A binder at this site on the thiamine-binding protein domain-containing protein from the TACK group faced a chemically mixed surface. Charged side chains, small hydrophobic groups and exposed loop backbone lay close together, and covering the nonpolar parts risked stripping water from the polar ones. A series of mutants of a 119-residue nanobody (VHH) was compared on this surface, each made from and judged against the best design so far, the incumbent. Every structure, and every gain, loss or tie described here, was estimated by computation rather than measured.

Target sequence: MAKMVVSLSVTPLGTGSTHLSSYVRAATEVLRELGVKYRTAAGFTDIELDDYATLAEILKRIEARLEAMGVKRLDYIIKIDRRMDQELTIEGKIAKVER

Starting nanobody sequence: EVQLVESGGGVVQPGGSLRLSCAASGSTSSIIVMYWYRQAAGIERELIATINKRDYANYVDSVKGRFTISRDNSENTMYLQMNSLRAEDTGLYYCAAILSPFDLEDKYWGQGTLVTVSS

Co-folded model of the target and the binder:
Amino acid sequence: MAKMVVSLSVTPLGTGSTHLSSYVRAATEVLRELGVKYRTAAGFTDIELDDYATLAEILKRIEARLEAMGVKRLDYIIKIDRRMDQELTIEGKIAKVER
Amino acid sequence: EVQLVESGGGVVQPGGSLRLSCAASGSTSSIIVMYWYRQAAGIERELIATINKRDYANYVDSVKGRFTISRDNSENTMYLQMNSLRAEDTGLYYCAAILSPFDLEDKYWGQGTLVTVSS
């Protein structure tokens, strides 16, 4: 259960490669290190978060990792589903859409 | 500020089990994630498991299904249950934690406890 579900896509730009698996792996390691619950799908990773400070830390650590791997430009797509009245799960959001 | 003290390391035969403990003291209410790392001789420290304040646990593939991380908030203690131990699990095991709010230092570290898996 969490206060929000964040859908995150991070795209390195200008690398000259279509093989992005090492960058995706590096980003996933950040999520694991920060102990957040996440589920990676074809275009996005969904993350259960309780605050914006943790989201900011995720982005900072992803950027640092990718910069160390030679990435010089990043494109982020972030969708935030924030509920003030109840908690969310990734599974609960998926179930509502799939019915 | 927190202090972390590991215990429970020792010598065990392959296939055996050990339970490691990490006792936390100080500003323990500020802890948001606790970790187990291990370090074999000549190798960099490796993250093996995490647990957050909602008891959500993550594991690396090499220990998944064999190791279980847990915690007891009433005693400010984290555990690592290690089953089906292998020779490659030999190493120094470290407990670590990060606090809220995030600060300039990444993690607070314990001193480590040695696990030796040998016949």

Residues were numbered sequentially along each chain, not by an antibody scheme. In the starting model, binder Tyr35 in CDR1 and Asn52 in CDR2 hydrogen-bonded to the backbone of target Glu33 and Gly35, respectively. The binder also set Val33 against target Gly35, framework Leu47 against target Glu33, Tyr56 against target Val36 and Lys37, Asn58 against target Arg32, and Phe102 against target Ala53. Binder Arg54 reached target Met1 and formed salt bridges with target Asp50 and Glu87.

The Asn58Tyr mutant, altered in CDR2, underperformed the starting design in silico. The asparagine had rested against target Arg32, whereas the tyrosine variant could not be placed reliably on the target. An aromatic ring may have been too bulky here, although no dependable structure was available to confirm a clash.

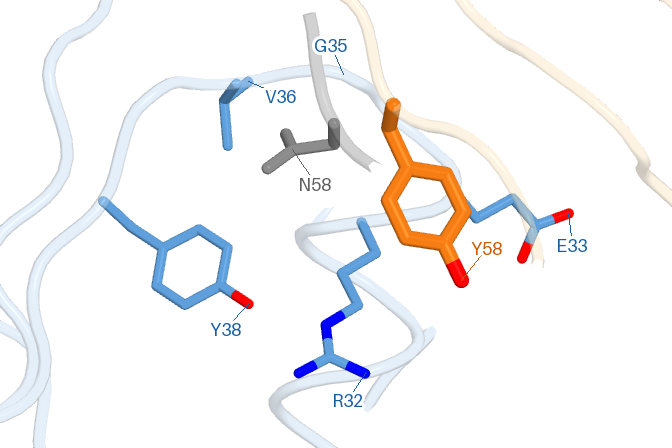
Asn58Tyr is shown with the old side chain in gray, the new one in orange and target residues, including Arg32, Val36 and Tyr38, in blue. Dashes in these pictures mark polar contacts in a single prediction; some don't hold up in repeat predictions, and the text doesn't count them.

Val33Gln, in CDR1, underperformed the incumbent. The valine had lain against target Gly35, and with glutamine no convincing complex emerged. Because glycine leaves the main chain open to close approach, a short nonpolar side chain plausibly fitted better than a longer amide that needed hydrogen-bond partners.

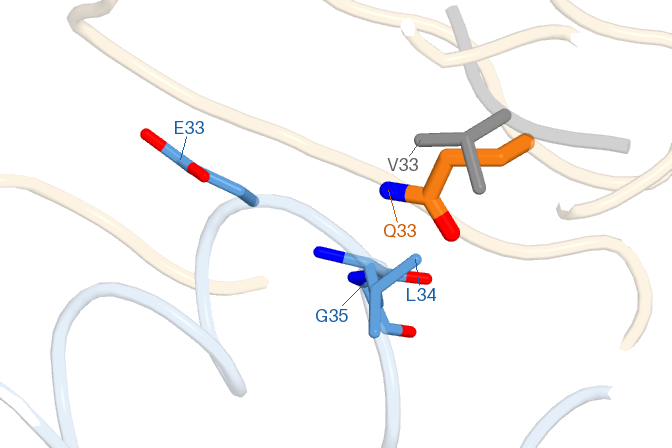
Val33Gln is shown beside target Glu33, Leu34 and Gly35.

With the CDR2 mutation Tyr56Arg, the nanobody underperformed in silico. The tyrosine had covered target Val36 and Lys37, but the mutant's binding mode was uncertain. Arginine lacks the broad ring that can lie over a valine and the aliphatic stem of a lysine, and its charge may also have been unwelcome beside target Lys37.

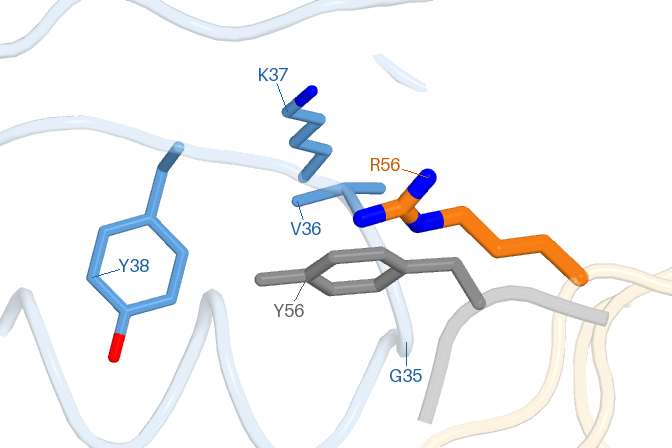
Tyr56Arg is shown with target Gly35, Val36, Lys37 and Tyr38.

Tyr56Ser, at the same position, likewise underperformed the incumbent. No reliable arrangement was found to replace the packing on target Val36 and Lys37. Since both a long cation and a small hydroxyl side chain fell short, loss of the aromatic surface was the simplest shared explanation.

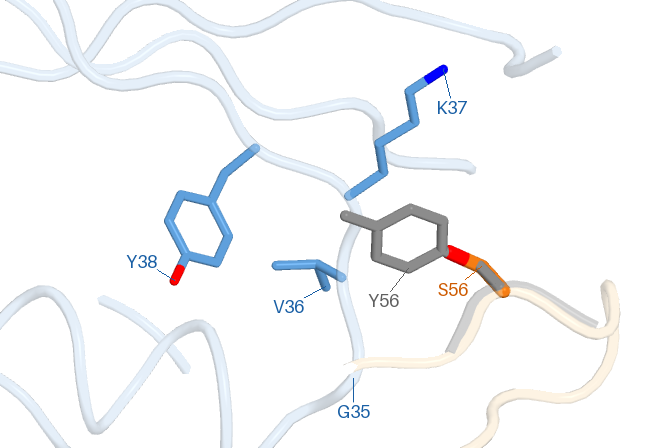
Tyr56Ser is laid onto the earlier design's pose, near target Val36, Lys37 and Tyr38.

The CDR2 mutant Thr50Glu underperformed in silico. The threonine had only grazed target Arg32 and Gly35, yet its replacement left no well-defined complex. Glutamate could in principle pair with that arginine, but there may have been too little room for a longer, charged group. The starting design remained the incumbent.

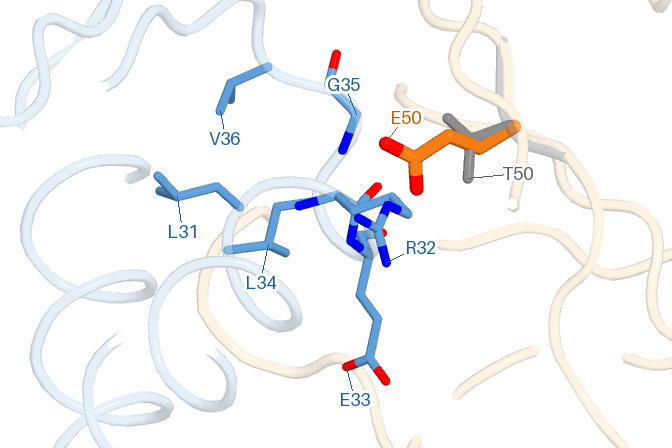
Thr50Glu is superimposed on the earlier design's pose, with target Arg32, Glu33 and Gly35 among the residues drawn.

Pro101Ile, in CDR3, outperformed the incumbent in silico and was carried forward. The proline had made no persistent contact, whereas the isoleucine packed against Thr54 on a target helix. The branched hydrocarbon probably added useful nonpolar contact, although release of the proline's backbone constraint could also have helped.

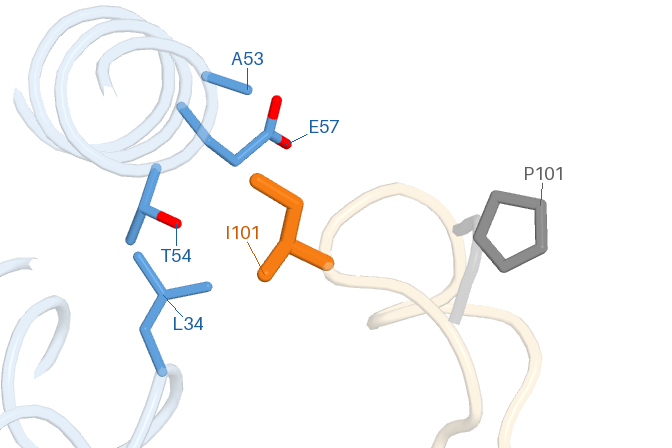
Pro101Ile is shown with the old binder laid onto the new pose, beside target Leu34, Ala53, Thr54 and Glu57.

The CDR1 mutant Tyr35Phe underperformed the new incumbent by a wide margin. The tyrosine had both packed against target Glu33 and hydrogen-bonded to its backbone, and the phenylalanine variant could not be positioned with confidence. As the mutation removed only the hydroxyl group, that hydrogen bond appeared to be an important anchor.

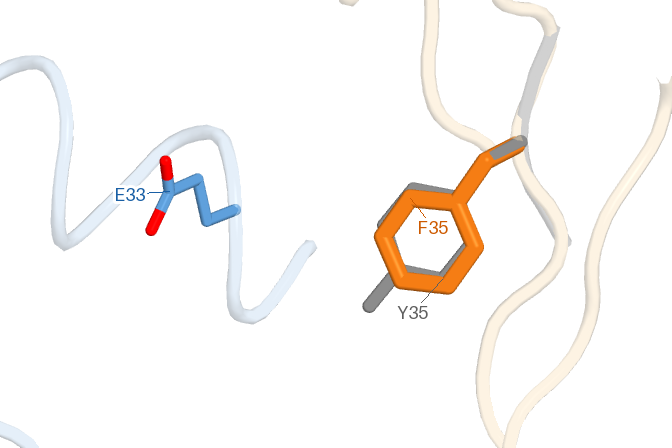
Tyr35Phe is overlaid on the earlier design's pose next to target Glu33.

A double mutant, Ile32Val in CDR1 with Arg54Asp in CDR2, strongly outperformed the incumbent in silico. Neither residue at binder position 32 touched the target consistently. Binder Arg54 had packed against target Met1, hydrogen-bonded to its backbone and paired with target Asp50, while the aspartate held no stable contact in this model.

Elsewhere, binder Asn58 gained hydrogen bonds to target Arg32 and Tyr38, and binder Lys107 gained a salt bridge to target Glu33. Two hydrogen bonds disappeared, one from binder Asn58 to the backbone of target Val36 and one from the backbone of binder Tyr59 to target Arg32. The nanobody may thus have settled into a better fit, but neither mutation could be credited alone. Both joined Pro101Ile in the incumbent.

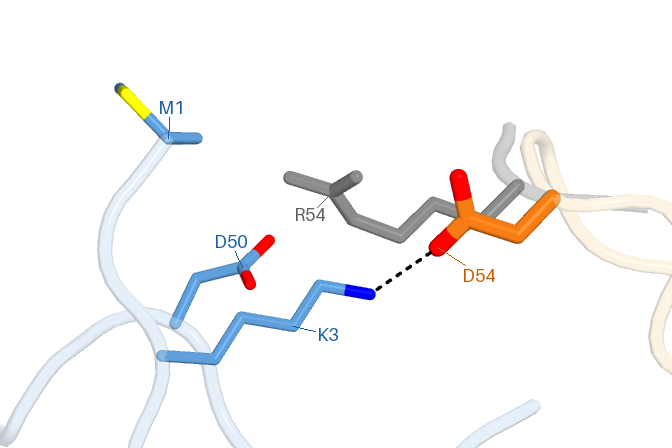
Arg54Asp is shown with target Met1, Lys3 and Asp50.

With Asp106Asn in CDR3, the nanobody outperformed the incumbent, and the mutation was retained. Neither side chain made a lasting contact with the target, so the contacts did not explain the gain. Removing a negative charge might have influenced loop shape or longer-range electrostatics.

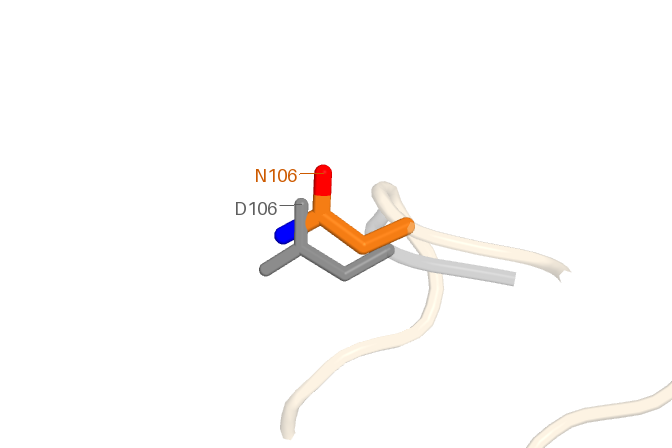
Asp106Asn is shown with no target residue close enough to be drawn.

Combining Asn58Trp in CDR2 with Glu105Gln in CDR3 gave a mutant that markedly underperformed in silico. The tryptophan still lay against target Arg32, but lost the asparagine's hydrogen bonds to target Arg32 and Tyr38 and its packing on the latter. At binder position 105, a salt bridge to target Arg61 became a hydrogen bond.

Binder Leu47 also lost its packing on target Glu33, as did binder Thr50 and Val60 on target Arg32, while a salt bridge appeared between binder Lys53 and target Asp50. The bulky ring may have pried its neighbours away, in keeping with Asn58Tyr, but its effect could not be separated from that of the lost charge.

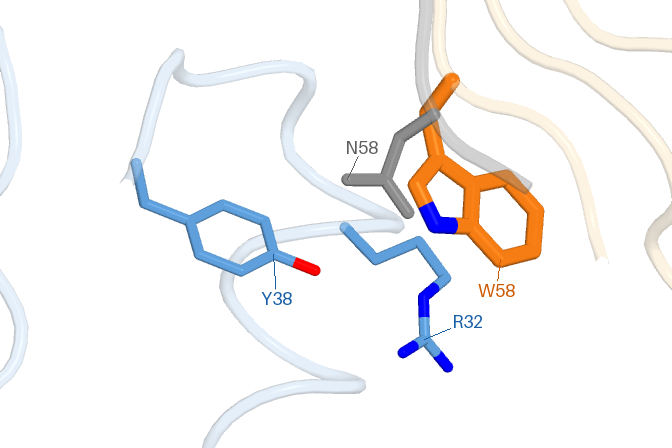
Asn58Trp is shown beside target Arg32 and Tyr38.

Thr50Glu, now introduced into the updated incumbent, underperformed it severely. In this background the threonine packed against target Arg32, and glutamate again yielded no trustworthy complex. The larger penalty was consistent with a closer-fitting interface having even less room for a long, charged side chain.

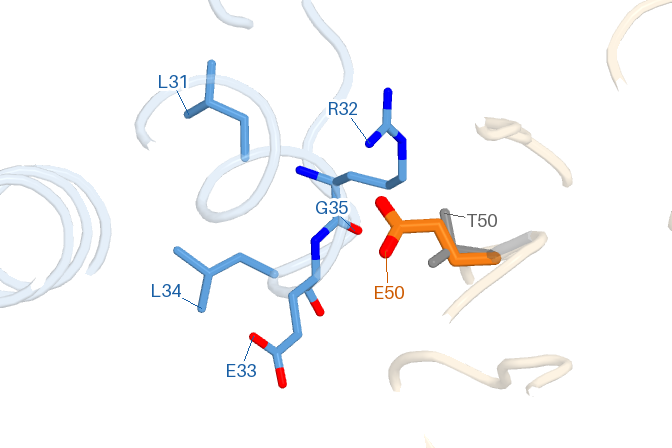
Thr50Glu is laid onto the earlier design's pose alongside target Leu31 through Gly35.

The CDR3 mutant Glu105Tyr greatly underperformed in silico. The glutamate had formed a salt bridge with target Arg61, which the tyrosine scarcely brushed. This single mutation suggested that the charge pair mattered, and that its loss could also have contributed to the decline of the double mutant containing Glu105Gln.

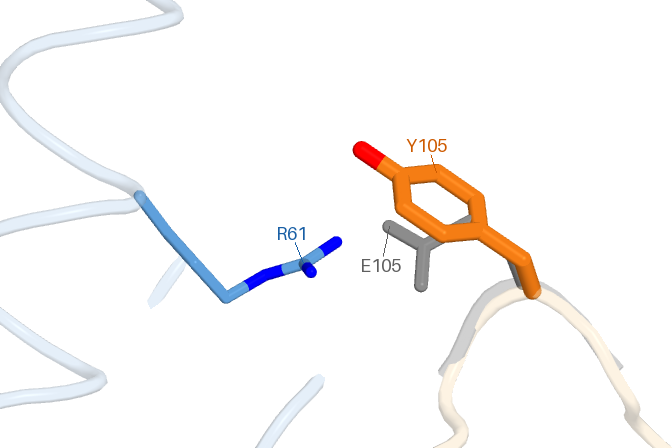
Glu105Tyr is shown with target Arg61.

Thr50Tyr in CDR2, together with Leu104Tyr in CDR3, underperformed the incumbent by a large margin. Binder Tyr50 kept the packing on target Arg32, added contact with target Gly35 and hydrogen-bonded to the backbone of target Val36. Binder Tyr104 touched target Glu33, Leu34 and Arg61, as the leucine had.

However, binder Asn58 lost its packing on target Arg32 and its hydrogen bond to target Tyr38, and binder Lys107 lost its salt bridge to target Glu33. The pairing of binder Lys53 with target Asp50 reappeared. One or both rings may have been accommodated at the expense of better interactions elsewhere.

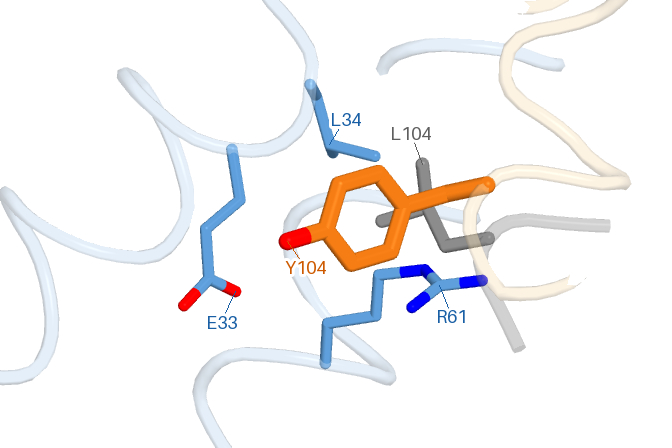
Leu104Tyr is shown among target Glu33, Leu34 and Arg61.

Ile98Leu, in CDR3, performed about as well as the incumbent in silico and was not adopted. Neither isomer engaged the target steadily, which was consistent with a conservative exchange having little effect.

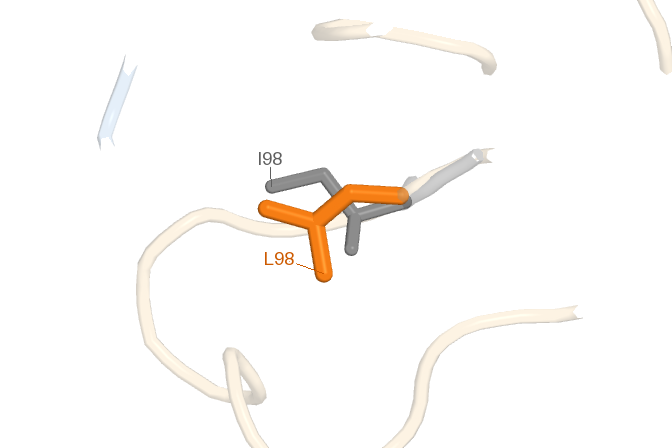
Ile98Leu is shown alone, as no target residue lay near enough to be drawn.

The Ile101Trp mutant, altered in CDR3, substantially underperformed the incumbent. The isoleucine by then packed against both Leu34 and Thr54 of the target, whereas tryptophan kept only the Leu34 contact. Binder Lys53 again paired with target Asp50 without rescuing the design. Taken with the proline result, this suggested that a medium-sized aliphatic side chain best spanned the two target residues.

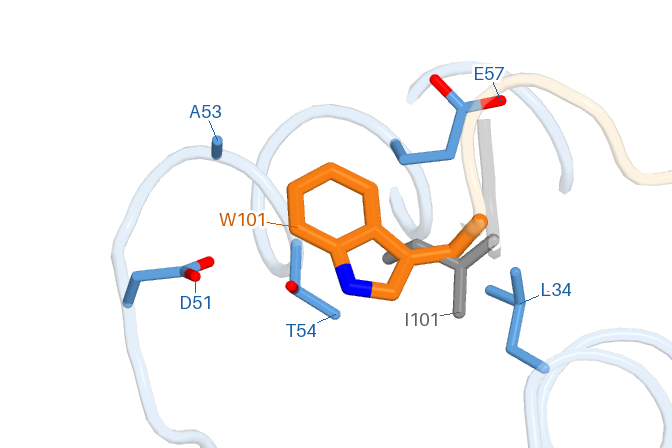
Ile101Trp is shown with target Leu34, Asp51, Ala53, Thr54 and Glu57.

With Lys107Tyr in CDR3, the nanobody underperformed in silico. The lysine had lain against target Glu33 and formed a salt bridge with it, while the tyrosine made no sustained contact. Binder Phe102 gained packing on target Thr54, which apparently did not make up for the lost interactions.

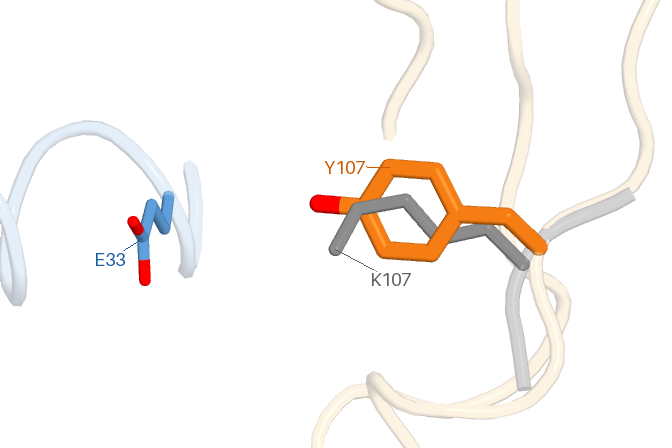
Lys107Tyr is shown next to target Glu33.

The best design overall carried Ile32Val, Arg54Asp, Pro101Ile and Asp106Asn. It far outperformed the starting nanobody in silico, and its interface was predicted with moderate confidence. In its model, binder Asp54 formed a salt bridge with target Lys3, a contact that had not been steady when the mutation was introduced.

Final nanobody sequence: EVQLVESGGGVVQPGGSLRLSCAASGSTSSIVVMYWYRQAAGIERELIATINKDDYANYVDSVKGRFTISRDNSENTMYLQMNSLRAEDTGLYYCAAILSIFDLENKYWGQGTLVTVSS

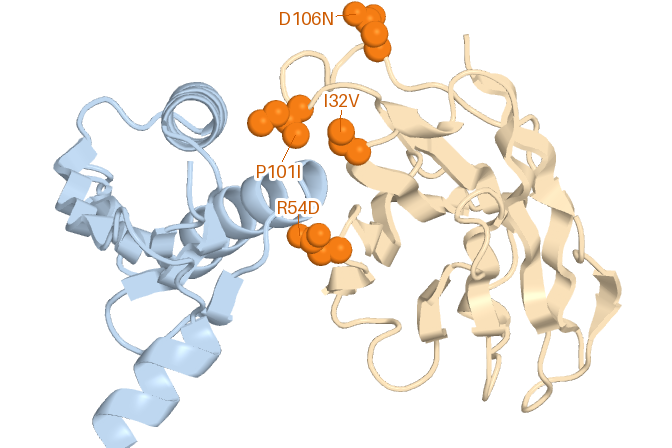
The whole final complex is shown with the target in pale blue, the binder in pale orange and the side chains that differ from the start as orange spheres.

Along the target segment from Arg32 to Tyr38, the predictions favored hydrogen bonds surrounded by closely fitted packing. The binder did best with the hydroxyl of Tyr35 on the backbone of target Glu33, and with the ring of Tyr56 over target Val36 and Lys37, where it also hydrogen-bonded to the backbone of target Tyr38. Compact binder residues were preferred around them: Val33 against target Gly35, Thr50 against target Arg32, and Asn58 bonded to target Arg32 and Tyr38. Binder Leu47, Asn52, Val60 and Phe102 also made contacts but were never varied.

In CDR3, the predictions favored aliphatic packing flanked by complementary charges. Binder Ile101 spanned target Leu34 and Thr54, and binder Leu104 lay among target Glu33, Leu34 and Arg61. An acid at binder position 105 met target Arg61, and a base at binder position 107 met target Glu33. Binder Asn106 and the combination of Val32 with Asp54 were also preferred, for less certain reasons.

The predictions disfavored removing the binder's hydroxyl at 35 or its ring at 56, placing longer polar side chains at 33 or 50, and giving up either CDR3 salt bridge. Every mutant that introduced a large aromatic residue at binder position 50, 58, 101, 104, 105 or 107 underperformed, although those at 50 and 104 were tested only together.